Mutations at a nanobody interface with GrpE

A glutamate on a β-strand stands out among the largely hydrophobic side chains at one end of the binding site on this target, which is annotated as protein GrpE, an HSP-70 cofactor from Alphaproteobacteria. The site continues over helices bearing phenylalanines, a methionine and several acidic residues.

Target sequence, possibly a single domain: MIFVAGTMTMNPEIIDDFKAEVAAMVDKVRAEDGCLHYSLLVEDADKGLVNVLEKWRDDDALLVHFGQPWIMAFFEKFFPHMQDTTVKVFDISGERPLPGSE

Starting nanobody, 121 residues: EVQLVESGGGLVQPGRSLTLSCAASGFDVSSYLMTWYRQAPGKQRELVAFIIRSVIEYADSVKGRFTISRDNAKNSIYLQMNSLRPEDTALYYCAAYDYRKMYSKGPEEYWGQGTQVTVSS

The predicted pose of the binder on its target:
Amino acid sequence: MIFVAGTMTMNPEIIDDFKAEVAAMVDKVRAEDGCLHYSLLVEDADKGLVNVLEKWRDDDALLVHFGQPWIMAFFEKFFPHMQDTTVKVFDISGERPLPGSE
Amino acid sequence: EVQLVESGGGLVQPGRSLTLSCAASGFDVSSYLMTWYRQAPGKQRELVAFIIRSVIEYADSVKGRFTISRDNAKNSIYLQMNSLRPEDTALYYCAAYDYRKMYSKGPEEYWGQGTQVTVSS
């Protein structure tokens, strides 16, 4: 099980279009085999700051997602507006309740 | 310098087979998402198949009839097309994408010129 997490910063003038396109596709992404969570959430529209949090069963599920032409088209549209990204894959060894909830 | 060169297209009768080839240079095919697309006249380009690491995916319309493969030594991918139908008539393209750049530089696909496949009685 893996997380894909971090931030993307883009030119603020495109942020409303970005938000609308994410809203239009998110249910389709969440229906993909091996997608356990998917969120590209605008934190600060004036700064063009977006939080990324995704959860995938494994690397193969994520790579099938990257192979989808409509995902490639989405990122191709917004890449010219990207200023900075810090997005990484994190291996998850397990899940547990909050400490003290046993 | 990235190049993709498709070959193996032609005119065939329904029910016959063809093998398409895509020879790559300037990168290792084992490191990229490699895709076959096709475009019929008057239609939008559609995914046929892709291969990335150990993952292979097909469009529903070609499952069980088409097989994508990769030969790392020849730096090439192939599309074996069996039981060809008139609706498979299209210009077939090979494409390559470094998926590791999805979140840093976005998708930058490289495309071949295409090879024509015509299935006709």
């Amino acid at each position: 099980m893996i997380f894909v997490a971090g931030t993307m910063t883009m030119n603020p003038e495109i942020i409303d279009d970005f938000k609308a396109e994410v809203a239009a596709m998110v249910d389709k992404v969440r229906a993909e085999d091996g997608c356990l969570h998917y969120s590209l959430l605008v934190e600060d529209a004036d700064k063009g700051l977006v939080n990324v949090l995704e959860k995938w069963r494994d690397d193969d599920a994520l790579l099938v997602h990257f192979g989808q032409p409509w995902i490639m088209a989405f990122f191709e549209k917004f890449f010219p507006h990207m200023q900075d990204t810090t997005v990484k894959v994190f291996d998850i060894s397990g899940e547990r309740p909050l400490p003290g909830s046993e | 310098e990235v190049q993709l060169v498709e070959s193996g297209g032609g005119l065939v009768q329904p029910g016959r087979s063809l093998t398409l080839s895509c020879a790559a240079s300037g990168f290792d095919v084992s490191s990229y998402l490699m895709t076959w697309y096709r475009q019929a006249p008057g239609k939008q380009r559609e995914l046929v198949a892709f291969i990335i690491r150990s993952v292979i995916e097909y469009a529903d319309s070609v499952k069980g009839r088409f097989t994508i493969s990769r030969d790392n030594a020849k730096n090439s991918i192939y599309l074996q097309m069996n039981s060809l139908r008139p609706e498979d008539t299209a210009l077939y393209y090979c494409a390559a994408y470094d998926y590791r750049k999805m979140y840093s530089k976005g998708p930058e696909e490289y495309w071949g010129q295409g090879t024509q496949v015509t299935v006709s009685s």

All structures and outcomes described here are computed predictions, and none has been measured. Residues are numbered sequentially along each chain, without an antibody numbering scheme.

In the starting model, the nanobody's CDR2 loop lies against target Asp59, Asp60, Leu63, Val64 and Gly67. CDR3 covers target Phe66, Met72, Phe75 and Phe79 and reaches the strand glutamate, Glu54. Each candidate is made from the baseline, meaning the best design so far, and every mutation is in the nanobody.

The first candidate has phenylalanine in place of Tyr99, a CDR3 residue resting on target Leu63 and Phe66. It ranks better and becomes the baseline. Without its hydroxyl, the ring lies against target Phe66, Gly67 and Met72. Binder Arg53 gains a salt bridge and Ser54 a hydrogen bond to target Asp60, while binder Tyr103 loses a backbone hydrogen bond to target Thr85. The benefit may come from this resettling as much as from the less polar ring.

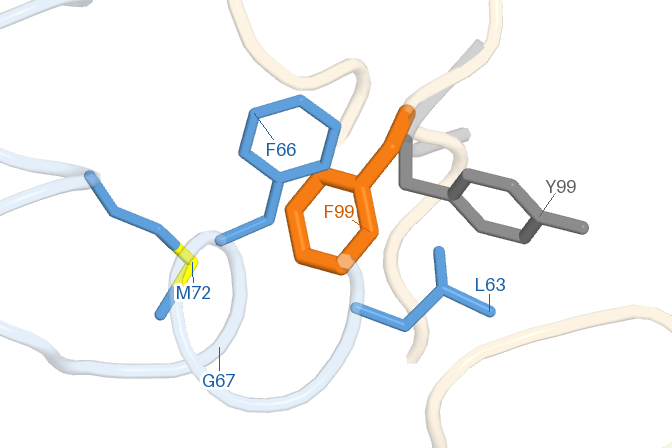
Phenylalanine (orange) in place of Tyr99 (gray), with target Leu63, Phe66, Gly67 and Met72 in blue. Only one of the repeated predictions is pictured each time, with dashes for its possible hydrogen bonds; the text counts only contacts that most of the models share.

Alanine in place of Met102 shortens a CDR3 side chain that sits among target Phe66, Ile71, Met72 and Phe75. The candidate comes out far behind in the prediction. No reliable binding pose emerges, which suggests that the long, flexible methionine fills a hydrophobic space that a methyl group cannot.

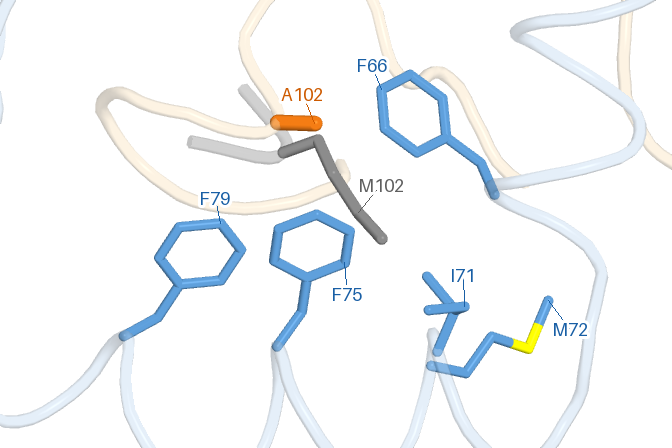
Alanine in place of Met102, with target Phe66, Ile71, Met72, Phe75 and Phe79.

Three CDR3 mutations come together: tryptophan in place of Tyr103, leucine in place of Ser104 and isoleucine in place of Lys105. The tyrosine contacts target Val4, Met8, Phe66, Phe75 and Val87 and hydrogen-bonds to Glu54; the serine touches target Thr85, and the lysine Phe79. This combination ranks far worse. Tryptophan reaches only target Phe75 and Met82, and the other new side chains merely graze Phe79. Loss of the tyrosine's fit is a plausible cause, although the mutations are not separated.

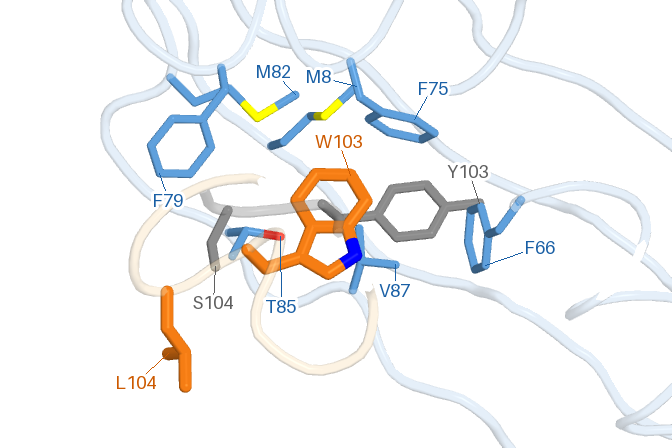
Tryptophan in place of Tyr103 and leucine in place of Ser104, near target Phe66, Phe75, Phe79, Met82 and Thr85.

Proline in place of Lys105 alters the CDR3 residue that leans on target Phe79. The result ranks worse than the baseline. Proline meets target Met82 instead, and the bonds from binder Arg53 and Ser54 to target Asp60 disappear. Its constrained backbone may shift how this version of the loop seats the nanobody.

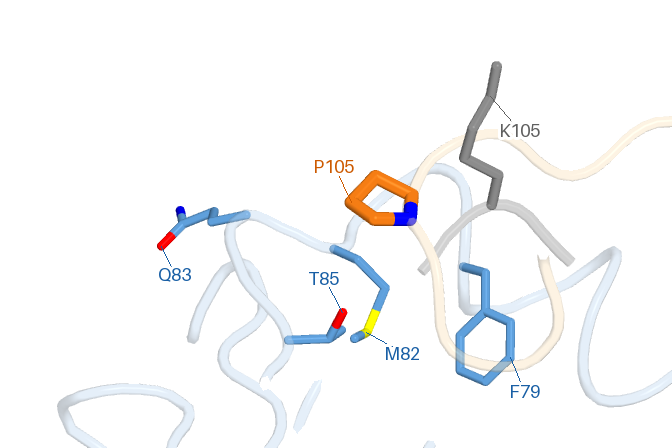
Proline in place of Lys105, with target Phe79, Met82, Gln83 and Thr85.

The next candidate has aspartate in place of Arg53 and leucine in place of Glu57, both in CDR2, plus threonine in place of Lys105. The arginine forms salt bridges with target Asp59 and Asp60 and lies along Leu63; the glutamate brushes target Val64, and the lysine contacts Phe79. The prediction puts it far behind. It yields no dependable pose to inspect. An acid facing two target aspartates is probably unfavorable, but the other mutations may contribute.

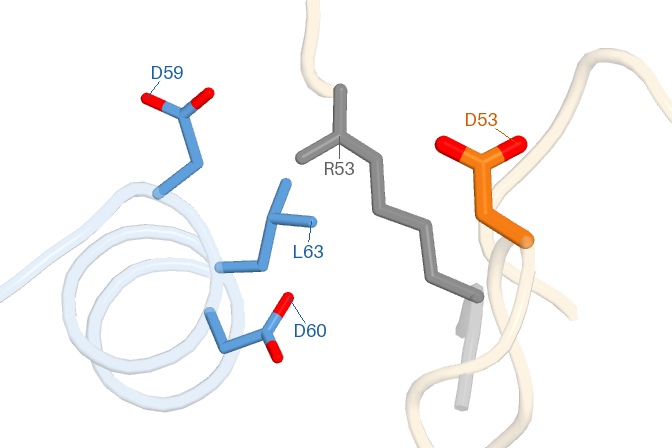
Aspartate in place of Arg53, with target Asp59, Asp60 and Leu63.

Glutamate in place of Arg53, on its own, reverses the charge paired with target Asp59 and Asp60. It ranks far worse. The glutamate still touches target Leu63, but the salt bridges are gone, as is the hydrogen bond from binder Ser54. Repulsion from the acidic patch is the likely reason.

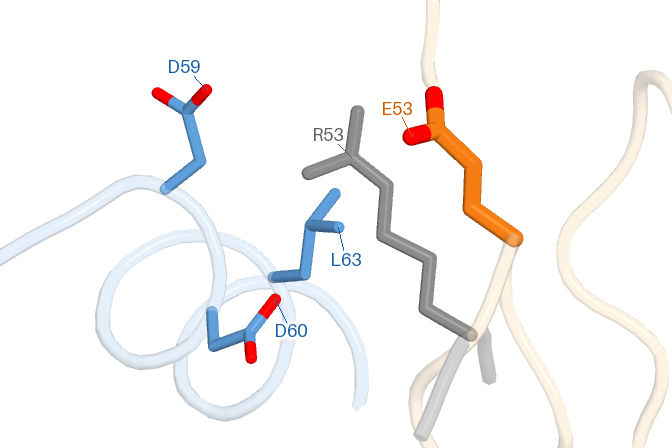
Glutamate in place of Arg53, with target Asp59, Asp60 and Leu63.

Glycine in place of Pro107 removes a rigid CDR3 ring that sits against target Met72 and Glu76. The ranking is essentially unchanged, and the baseline stays. Glycine only skims target Phe79, but binder Tyr97 now reaches that ring, while CDR2 loses its bonds to target Asp60. The gains and losses may roughly cancel.

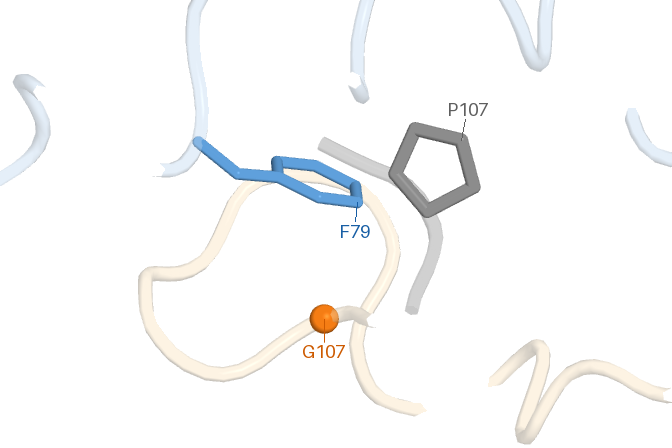
Glycine in place of Pro107 near target Phe79, with the old binder laid onto the new pose.

Another CDR3 candidate carries tyrosine in place of Met102, tryptophan in place of Tyr103 and glycine in place of Lys105. The methionine and the original tyrosine both engage target Phe66 and Phe75, the tyrosine also bonds to Glu54, and the lysine meets Phe79. It comes out far behind. The prediction finds no convincing pose, possibly because two enlarged neighbors cannot share the available space, though no single mutation can be blamed.

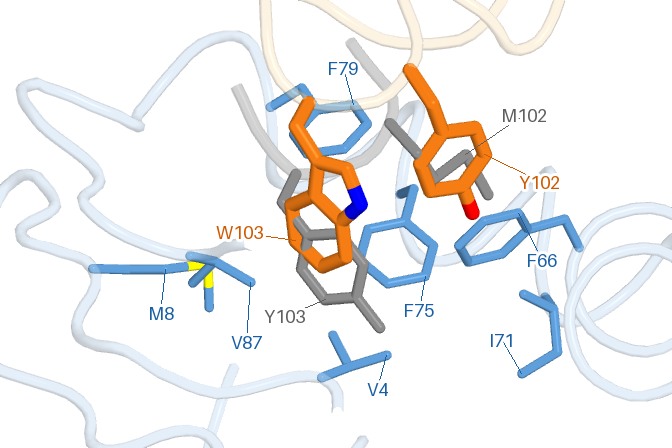
Tyrosine in place of Met102 and tryptophan in place of Tyr103, near target Val4, Met8, Phe66, Ile71 and Phe75.

Valine in place of Ile52 in CDR2 is combined with phenylalanine in place of Tyr97 and glycine in place of Pro107 in CDR3. On the target, the isoleucine touches Leu63, the tyrosine Met72, and the proline Met72 and Glu76. The candidate comes out ahead, and all three mutations are carried forward. Valine keeps the contact with target Leu63, phenylalanine spans Met72 and Phe79, and glycine makes only glancing contact with Phe79. Binder Tyr103 regains its backbone bond to target Thr85 and binder Lys105 reaches target Met82, although the bonds to target Asp60 are lost. Because the glycine alone is neutral, the gain probably involves the other mutations or their combination with it.

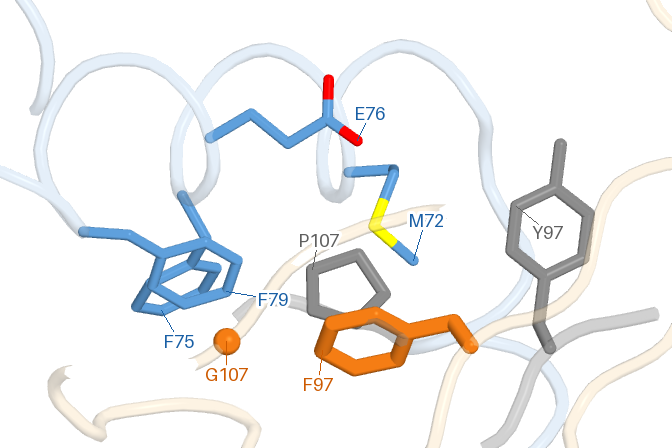
Phenylalanine in place of Tyr97 and glycine in place of Pro107, with target Met72, Phe75, Glu76 and Phe79.

Isoleucine in place of Glu109 changes a CDR3 residue that rests on target Met72, close to target Glu76. It ranks better and joins the baseline. Isoleucine lies against both target residues. The likely benefit is the removal of a negative charge from beside another.

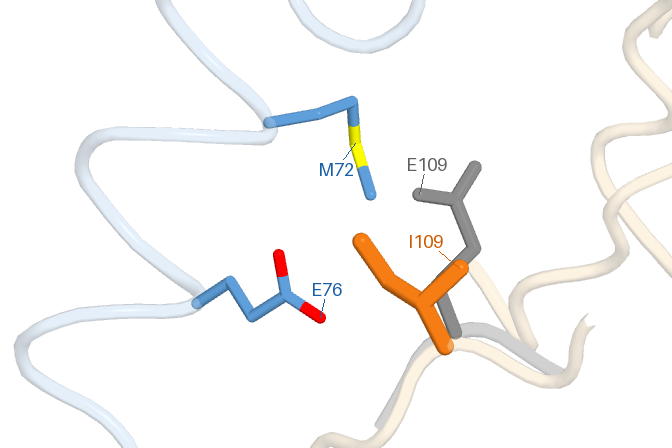
Isoleucine in place of Glu109, with target Met72 and Glu76.

Proline in place of Lys105 returns on this baseline, where the lysine contacts target Met82. The two designs rank about level, and lysine is kept. Proline settles along target Gln83, Asp84 and Thr85 without disturbing other contacts. Its earlier cost therefore seems to depend on the surrounding loop, which now includes a flexible glycine.

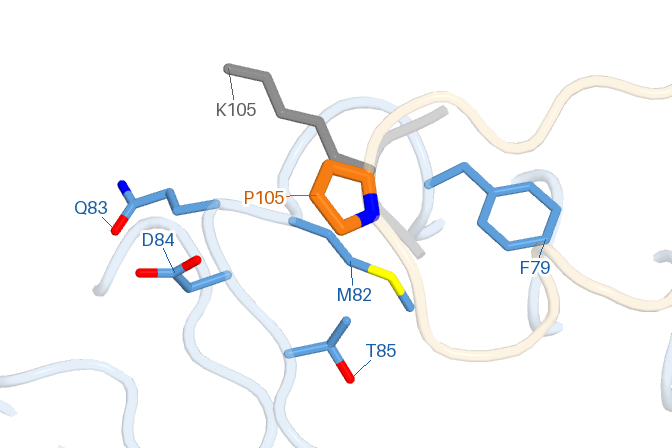
Proline in place of Lys105, with target Phe79, Met82, Gln83, Asp84 and Thr85.

Lysine in place of Ser54 lengthens a CDR2 residue that now only just reaches target Asp60. The prediction hardly moves, so serine remains. The lysine does form a salt bridge with that aspartate, but the cost of desolvating and ordering a long side chain may offset the attraction.

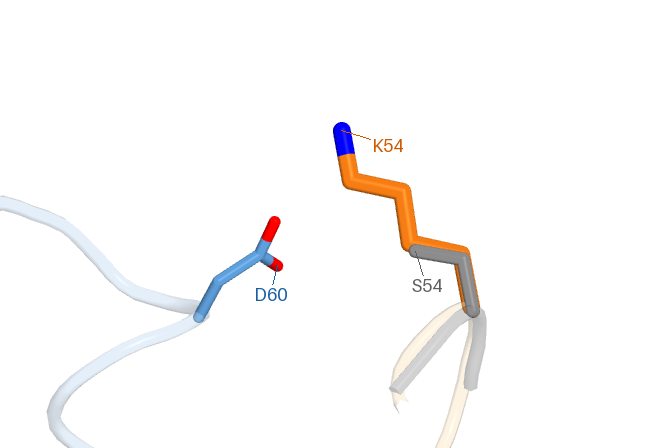
Lysine in place of Ser54, with target Asp60.

Glutamine in place of Ile109 puts a neutral, polar side chain where isoleucine meets target Met72 and Glu76. It ranks about the same and is not adopted. Glutamine keeps the methionine contact and hydrogen-bonds to target Glu76. That two such different uncharged residues do equally well supports relief of repulsion as the source of the earlier gain.

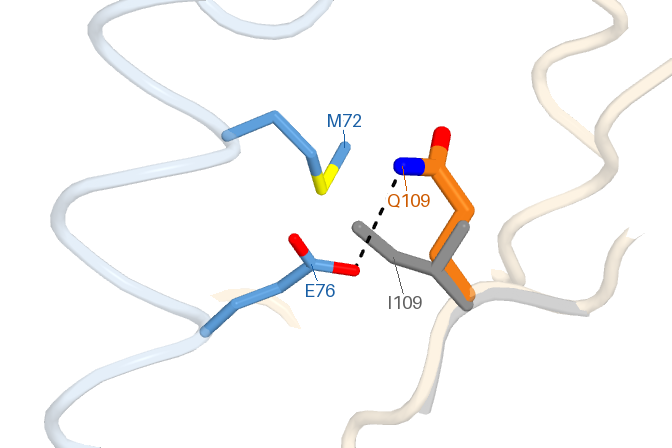
Glutamine in place of Ile109, with target Met72 and Glu76.

A further CDR3 combination has valine in place of Lys101, tryptophan in place of Tyr103 and isoleucine in place of Gly107. The lysine and glycine lightly touch target Phe79, while the tyrosine holds its hydrophobic contacts and its bonds to target Glu54 and Thr85. The candidate ranks far worse. Valine finds no consistent partner, and isoleucine meets target Met72, Phe75 and Glu76. Tryptophan contacts target Phe66, Phe75 and Met82 but makes neither hydrogen bond. Every candidate containing it falls far behind, which implicates the tryptophan without isolating it.

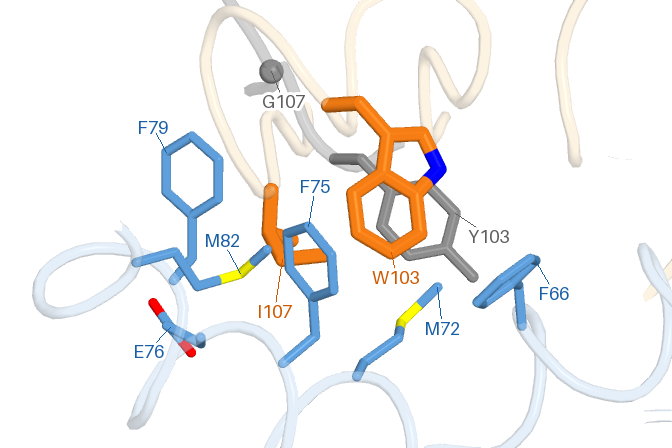
Tryptophan in place of Tyr103 and isoleucine in place of Gly107 near target Phe66, Met72, Phe75, Glu76 and Met82, with the old binder laid onto the new pose.

Tyrosine in place of Phe99 restores the starting residue where the ring now touches only target Leu63. Neither design comes out clearly ahead, and phenylalanine stays. Tyrosine contacts target Leu63 and Phe66, and binder Trp111 gains a hydrogen bond to target Glu76. The hydroxyl appears tolerable here, so the earlier advantage of removing it probably depends on the rest of the interface.

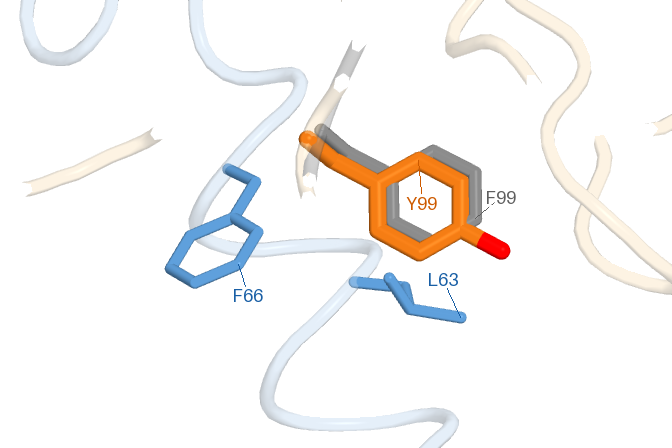
Tyrosine in place of Phe99, with target Leu63 and Phe66.

Lysine in place of Arg53 exchanges the CDR2 side chain that pairs with target Asp59 and lies on Leu63. The outcome is roughly a tie, leaving arginine in the baseline. Lysine retains the leucine contact without the salt bridge. Set beside the glutamate result, this suggests that positive charge near the acidic patch matters more than one particular ion pair.

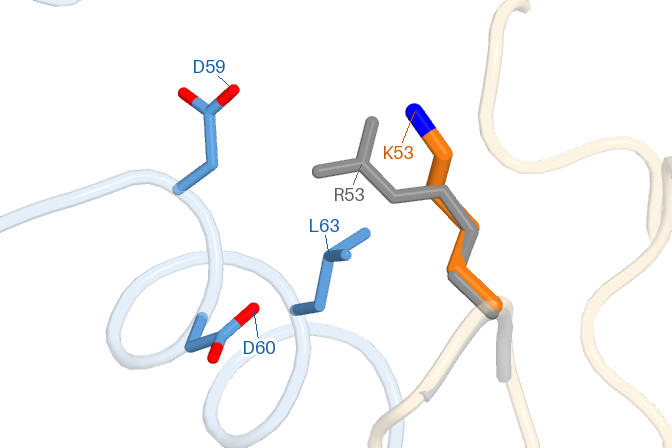
Lysine in place of Arg53, with target Asp59, Asp60 and Leu63.

Phenylalanine in place of Leu33 in CDR1 accompanies histidine in place of Arg53 and tyrosine in place of Ile109. On the target, the leucine contacts Phe66 and Gly67, the arginine Asp59 and Leu63, and the isoleucine Met72 and Glu76. In the prediction this candidate falls far behind. The new residues preserve that packing and tyrosine adds target Phe79, but the salt bridge to target Asp59 is lost and binder Phe97 leaves target Met72. A mostly neutral histidine or crowding by larger rings could be responsible; with other contacts gained, the structure gives no clear answer.

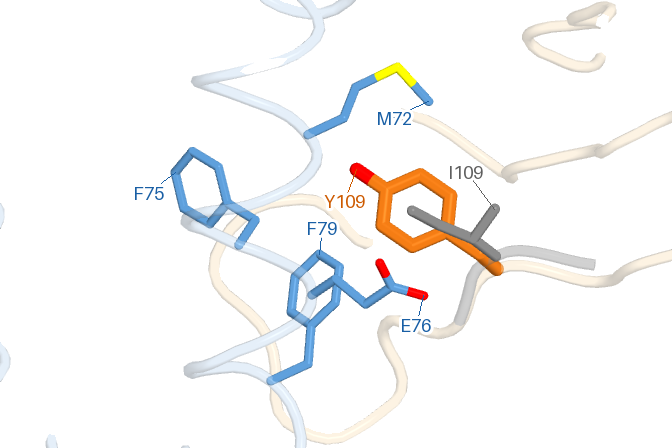
Tyrosine in place of Ile109, with target Met72, Phe75, Glu76 and Phe79.

The best design overall has valine in place of Ile52, phenylalanine in place of both Tyr97 and Tyr99, glycine in place of Pro107 and isoleucine in place of Glu109. It ranks far better than the starting nanobody, and its interface is predicted with confidence.

Final sequence: EVQLVESGGGLVQPGRSLTLSCAASGFDVSSYLMTWYRQAPGKQRELVAFIVRSVIEYADSVKGRFTISRDNAKNSIYLQMNSLRPEDTALYYCAAFDFRKMYSKGGEIYWGQGTQVTVSS

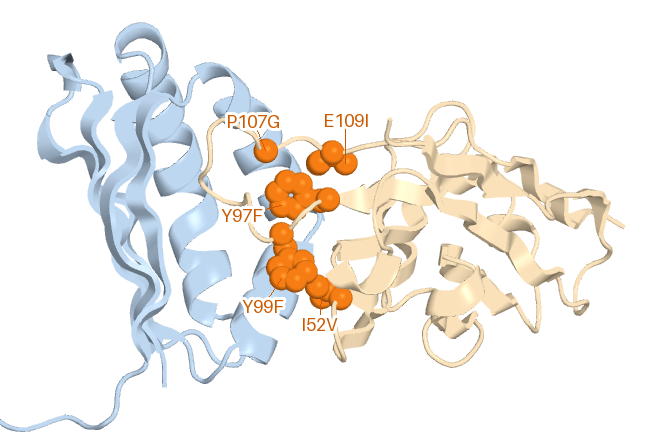
The final complex, with the target in pale blue, the nanobody in pale orange and the side chains that differ from the start as orange spheres.

For this target, the predictions favor a binder anchored by CDR3. A long hydrophobic side chain, Met102, lies against target Phe66 and Phe75, and Tyr103 combines aromatic packing with a hydrogen bond to target Glu54. Around this pair, they favor aromatic rings at binder positions 97 and 99 and an uncharged residue at 109, where isoleucine and glutamine both suit target Met72 and Glu76. In CDR2, they favor an aliphatic residue at 52 against target Leu63 and arginine or lysine at 53 near target Asp59 and Asp60; another positive charge at binder position 54 adds no clear benefit. Binder position 107 accepts glycine, whereas proline at 105 is at best neutral. The predictions disfavor acids at binder positions 53 and 109, truncation of Met102 to alanine and, on the evidence of combined mutations only, tryptophan in place of Tyr103.